The target was PTS sugar transporter subunit IIA from Pediococcus pentosaceus.

Target sequence: MKVLEVFNSQRVMLELEAKNKKDVITRMAQVLLEQGVISDKNAYVKSVLERDEHSTTGVGNAIAIPHGKSEVVNEPAIIFAKLHHEVEWNALDNKPVKIVVMLAIPNIAKGKVHLALLSEVAVKLMDDQLVNKLKEAKTEKCVVELLS

Starting minibinder sequence: QNQQLSKEERQEKYELYQVVIVDAMEEFEDSEDEEEREFVEKLIEVKERFVEDPSTSPDELIRLLKEIQEN

A model of the two together, with the target as the first chain:
């Protein structure tokens, strides 16, 4: 399963205002709820926060990749946010986050499908030139093209 | 040619890789498929070498992540 199959311009938030990590995740989950991707926003947010508490999803370079595998996820999805103000994420570099790529994963997805999607996102975000372009992107279409 | 990454650059690539390892262990550590278990062990081994030897390149990390995408 490829990013281009689970990501589109309606899942790009270019100036998300949020006050903390939970608020970021909750606002991004609201978009997924409105699209029918998840059936229970609070249950999904809980699964994402539990994964993050196990091992932080703040990965440096002002990036977080929150994700949760949950029975309330109806289809796999990626949603992107560029935050208006940086947000604390307990990242391992001890710096705040500006770019958030969130993955929603159904419980019934095979582990290989889950890992393939996560691995594709990770490889793209290891590309410093791509990340710099994401930080400067001004349109939803640009973000979709960079990540797909 | 990534032999002189800054400490911050190495930490970033390590942490992206580590996120995948955490999830791979949850999915496959006890899998009945020997290839899935061996792949998890390989991910961990390559990470341990990268942590222990700062002269190592992140290219092997990236290559293993790309293998996941192809299979």
């Amino acid at each position: 399963m490829k990013v281009l199959e689970v990501f589109n311009s309606q899942r790009v938030m270019l100036e998300l205002e949020a006050k903390n990590k939970k608020d970021v995740i909750t606002r991004m989950a609201q978009v997924l709820l409105e699209q029918g991707v998840i059936s229970d926003k609070n249950a999904y947010v809980k699964s994402v926060l539990e994964r993050d508490e196990h091992s932080t999803t703040g990965v440096g370079n002002a990036i977080a990749i929150p994700h949760g595998k949950s029975e309330v996820v109806n289809e796999p999805a990626i949603i992107f946010a560029k935050l208006h103000h940086e947000v604390e994420w307990n990242a391992l570099d001890n710096k705040p986050v500006k770019i958030v790529v969130m993955l929603a994963i159904p419980n019934i997805a095979k582990g290989k499908v889950h890992l393939a999607l996560l691995s594709e996102v990770a490889v793209k975000l290891m590309d410093d030139q791509l990340v710099n372009k994401l930080k400067e992107a001004k349109t939803e279409k640009c973000v979709v093209e960079l990540l797909s | 040619q990534n032999q002189q990454l800054s400490k911050e650059e190495r930490q970033e690539k390590y942490e992206l890789y580590q996120v995948v390892i955490v999830d791979a262990m949850e999915e496959f550590e006890d899998s009945e498929d020997e290839e899935e278990r061996e792949f998890v062990e390989k991910l961990i081994e390559v990470k341990e070498r990268f942590v222990e030897d700062p002269s190592t390149s992140p290219d092997e990390l990236i290559r293993l992540l790309k293998e996941i995408q192809e299979n």

All structures and binding effects described here were model predictions, and experiments might show otherwise.

V19H left the binder with much weaker predicted binding than the starting design. In helix 1, valine had packed against target I65 and L118. Histidine instead reached target T56 and L92, hydrogen-bonding to the T56 backbone, and the binder shifted. The larger, polar ring apparently suited this hydrophobic site poorly.

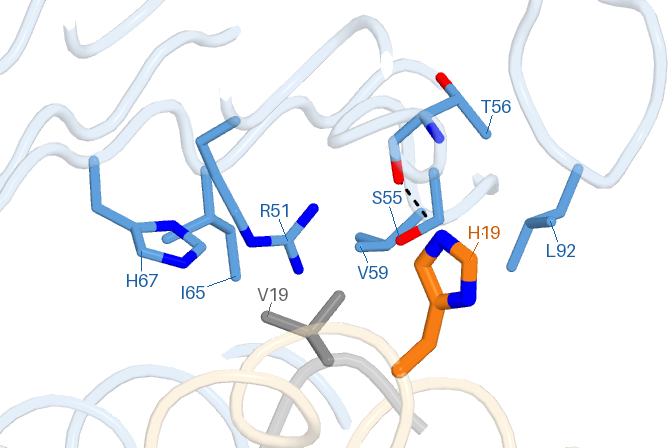
V19H near target T56, I65 and L92, with the old side chain in gray, the new in orange and target residues in blue. The close-ups each come from a single predicted structure, whose polar contacts are dashed; a bond that most other predictions lack is treated as absent in the text.

With F28P, predicted binding held steady. Phenylalanine had rested on target G111, K112 and L115, whereas proline made no lasting contact. The ring seemed dispensable, perhaps offset by new packing of binder Y17 on target M126. The starting design remained the current lead.

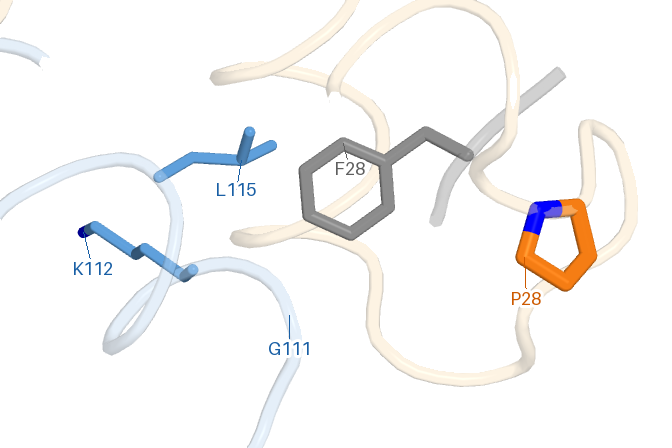
F28P with target G111, K112 and L115.

Per the model, D23N did not appreciably alter affinity, and it was not retained. Asparagine lost the salt bridge to target R51 and the hydrogen bond to H114, but still bonded to H67 and packed on H114 and L118. The charge therefore appeared nonessential.

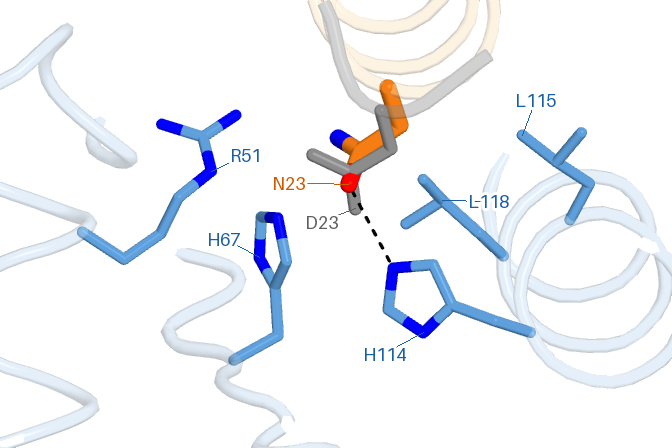
D23N with target R51, H67, H114 and L118.

When the binder carried Y17Q, its predicted affinity fell sharply. Tyrosine had only grazed target M126, while glutamine packed against it, and binder L65 lost its own contact with M126. These small changes did not readily explain the size of the loss.

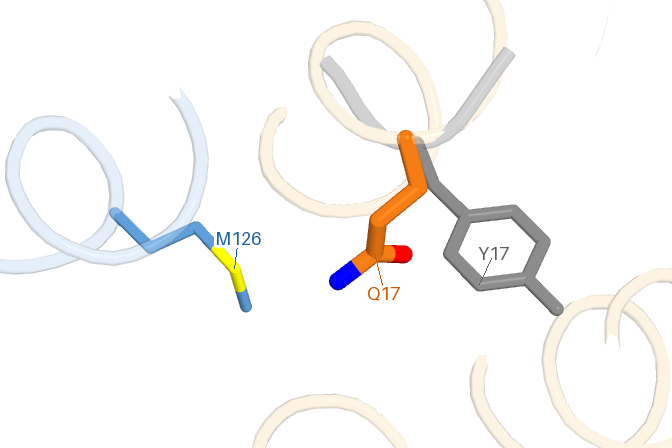
Y17Q beside target M126.

With L16Y included, the binder was predicted to underperform the current lead. Tyrosine kept leucine's contacts with target V59, A122, L125 and M126 and added a hydrogen bond to the L125 backbone. However, binder V19 lost target I65, suggesting that the bulky ring disturbed neighboring packing.

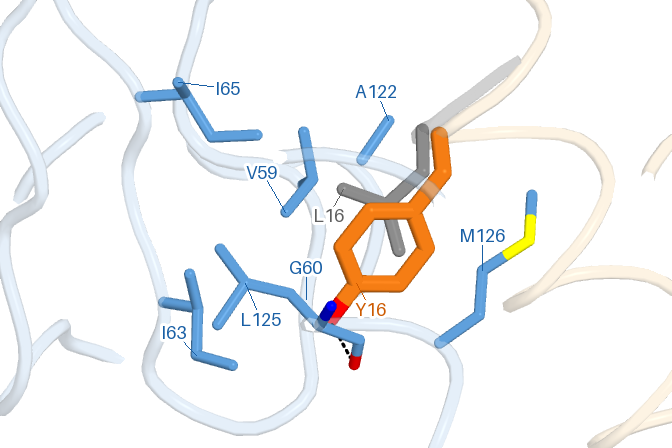
L16Y among target V59, A122, L125 and M126.

E9Q made the binder a stronger one in the model. The helix 1 glutamate had lain near target D128, another negative charge, and neutral glutamine hydrogen-bonded to it instead. Exchanging repulsion for a bond probably explained the gain, and this design became the current lead.

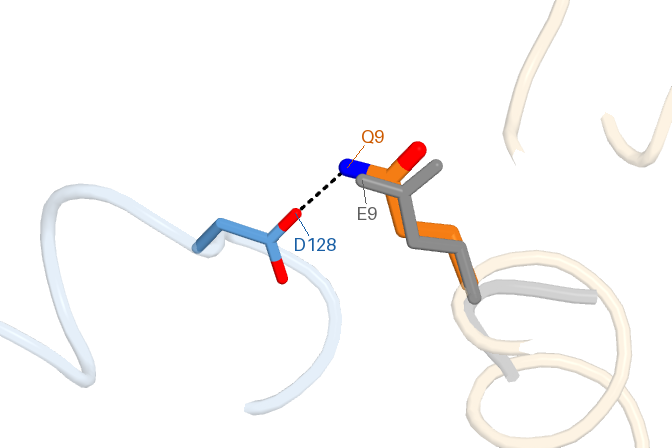
E9Q beside target D128.

With V22I/D23N/E27Q/Q69L, predicted binding weakened greatly. No reliable complex emerged, so the new contacts were unknown. The substitutions removed the charges that had paired binder D23 with target R51 and binder E27 with target K69. They also altered binder V22, which had touched target R51 and S55, and binder Q69, which had bonded to the target S119 backbone. No single cause could be identified.

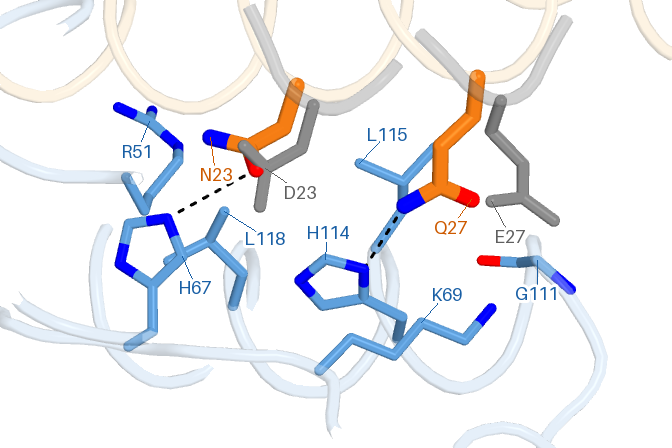
D23N and E27Q with target R51, H67, K69 and H114.

According to the model, L65Y greatly lowered affinity. This helix 3 leucine had packed on target S119, V123 and M126, but tyrosine kept only S119. The bond between binder Q9 and target D128 also disappeared. The ring apparently gained too little to replace these contacts.

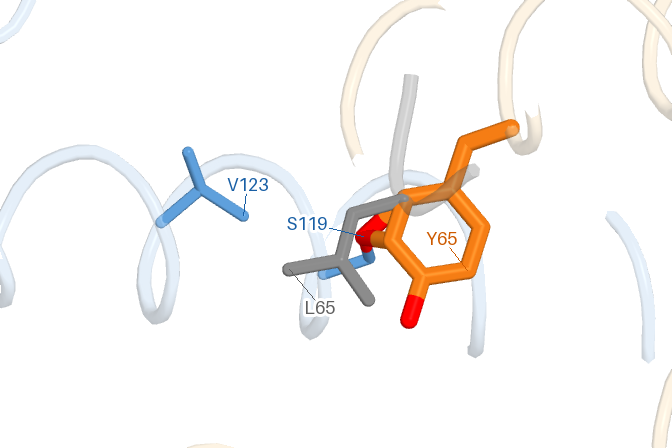
L65Y near target S119 and V123, with the old binder overlaid on the new pose.

When A24W/E27H/Q69V/N71W was introduced, computed affinity dropped steeply. The tryptophans packed on target L115 and K112, respectively. Histidine lost the salt bridge to target K69 and the bond to the G111 backbone, while valine kept target E120 but lost S119. Added bulk may have compensated poorly for lost polar contacts, although the individual effects were unresolved.

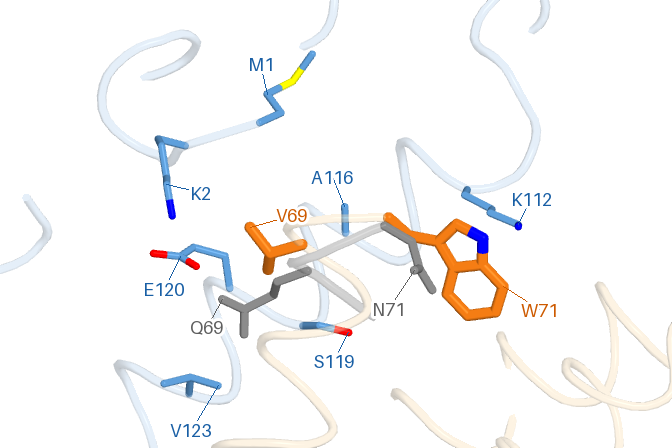
Q69V and N71W near target K112, S119 and E120.

Carrying L65W, the binder was expected to track the current lead closely. The pose shifted, and tryptophan left target V123 and M126 to pack on K112, L115, A116 and S119, hydrogen-bonding to the last. Binder Y17 also gained target S119 and A122. Unlike tyrosine, tryptophan seemingly found enough new surface to offset its losses, but it was not adopted.

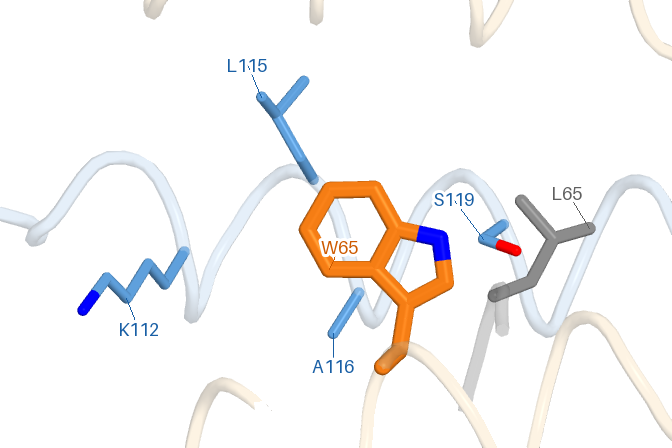
L65W with target K112, L115, A116 and S119, with the old binder overlaid on the new pose.

E15D/E27P/L65I/Q69T left a much weaker predicted binder. Aspartate lost target V59, proline lost the salt bridge to target K69, isoleucine retained only target S119, and threonine traded target S119 and E120 for A116. The binder shifted, plausibly because contacts on two of its helices were eroded together.

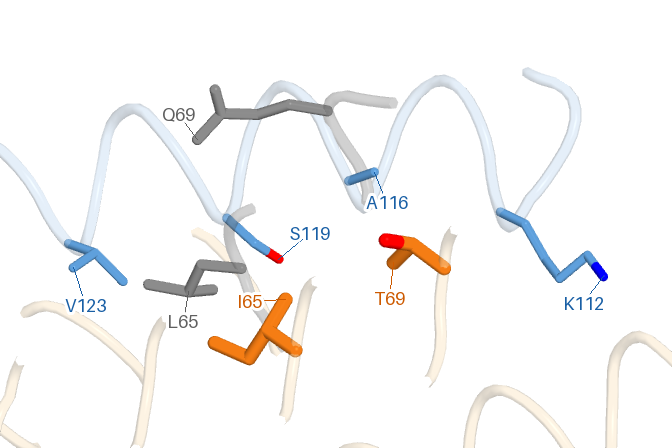
Q69T and L65I near target A116, S119 and V123, with the old binder overlaid on the new pose.

With V20W, modelled binding weakened markedly. Valine had touched target L118 alone, while tryptophan added L115 and S119 and bonded to the L115 backbone. Yet binder E15, V19 and V22 lost target V59, L118 and R51, respectively, suggesting that the indole crowded helix 1 away from the surface.

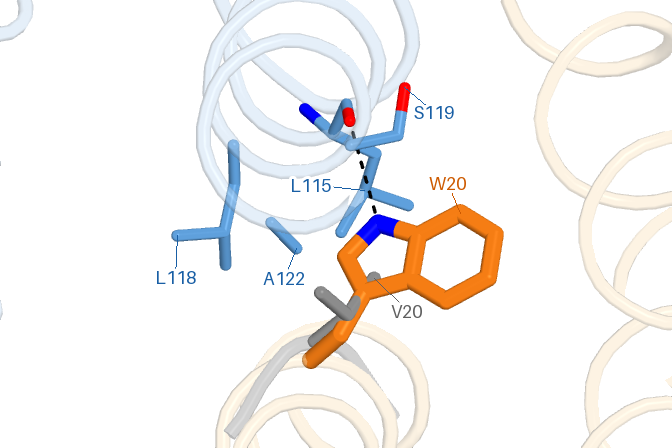
V20W with target L115, L118 and S119.

Per the model, Y17R sharply reduced affinity, and no dependable binding geometry was found. Both polar, nonaromatic replacements had now fared badly despite tyrosine's marginal contact with target M126. Tyrosine may have supported the binder's own structure, though the contacts did not establish this.

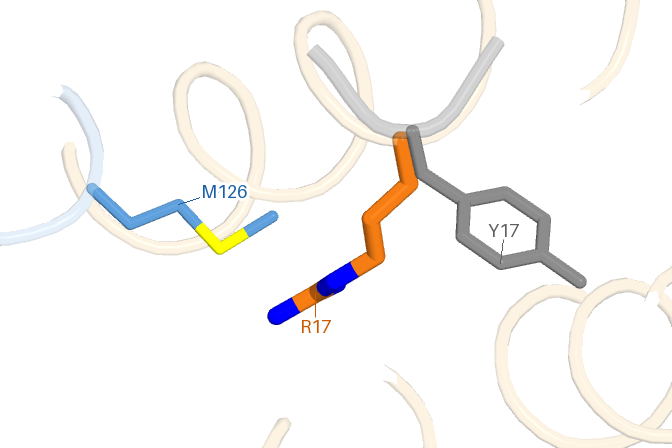
Y17R and target M126.

When the binder carried E12N/L16I/E27L/I68L, its predicted affinity rose substantially, making it the current lead. Asparagine removed a negative charge near target D128 and hydrogen-bonded to the backbone of the target's V59 and G60 loop. Leucine at position 27 gave up the salt bridge to target K69 but packed on G111, H114 and L115. Binder I16 and L68 kept their predecessors' partners, the latter being target L115 and S119. Reduced repulsion and added hydrophobic packing were plausible causes, but neither was tested separately.

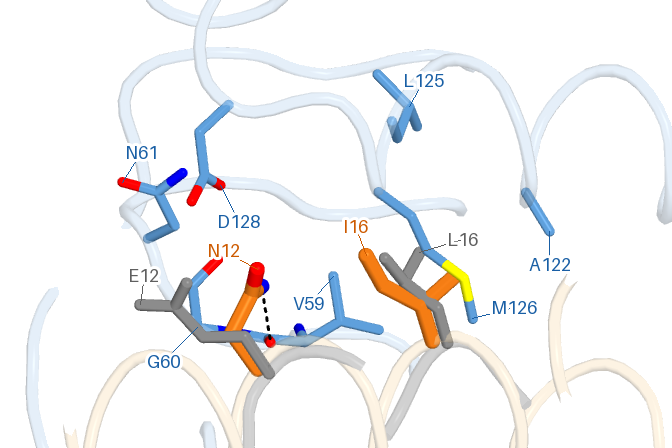
L16I and E12N with target V59, G60, A122, L125, M126 and D128.

With Y17F/D23Q/E26D/F28M included, the binder was predicted to fall far behind the current lead. Phenylalanine only brushed target M126, and methionine kept target L115 but lost G111 and K112. Glutamine replaced the salt bridge to target R51 with a hydrogen bond and lost the bonds to H67 and H114. Position 26 had no persistent contact in either form. The loss could not be assigned to one substitution.

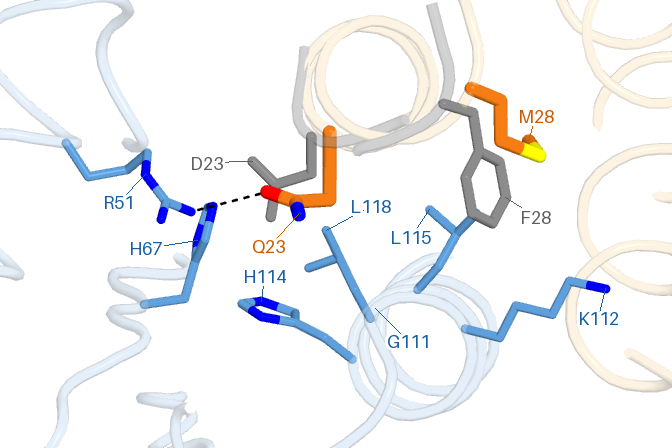
D23Q and F28M near target R51, H67, H114 and L115.

E8M/L27F/L68F/N71D left the binder far weaker in the model. Methionine lost the salt bridge to target K95, although aspartate formed one with target K112. Binder F27 added target K69 to its contacts, and F68 exchanged target S119 for A116. Binder N12 also lost its bond to target G60, so the larger rings may have unsettled the fit, though their role was not isolated.

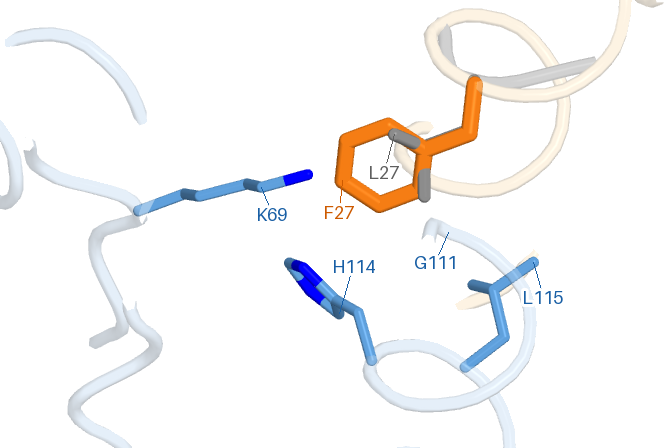
L27F with target K69, G111, H114 and L115.

The best design overall carried E9Q/E12N/L16I/E27L/I68L. It had a confidently modelled interface and much stronger predicted binding than the starting design.

Final sequence: QNQQLSKEQRQNKYEIYQVVIVDAMELFEDSEDEEEREFVEKLIEVKERFVEDPSTSPDELIRLLKELQEN

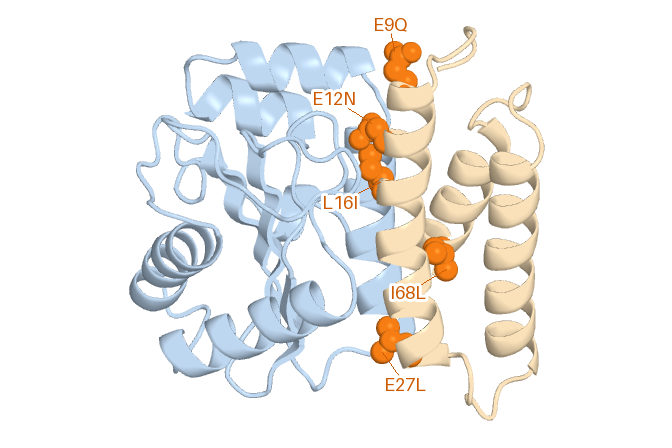
The final complex, with the target in pale blue, the binder in pale orange and substituted side chains as orange spheres.

Overall, the predictions favored compact aliphatic residues at binder positions 16, 19 and 20, against target V59, L118, A122, L125 and M126. Leucines at 27, 65 and 68 covered the target surface from G111 to M126, although tryptophan was tolerated at 65. Near target D128, neutral amides were favored at 9 and, with less direct evidence, at 12, while binder K13 supplied a salt bridge. Position 23 accepted aspartate or asparagine beside target H67 and H114, and position 17 did best as tyrosine. Binder E8 and Q69 made polar contacts with target K95 and S119, but were never varied alone. The predictions argued against acidic residues facing target D128, nonaromatic polar residues at 17, and large rings at 16, 19 or 20, even when those rings added hydrogen bonds.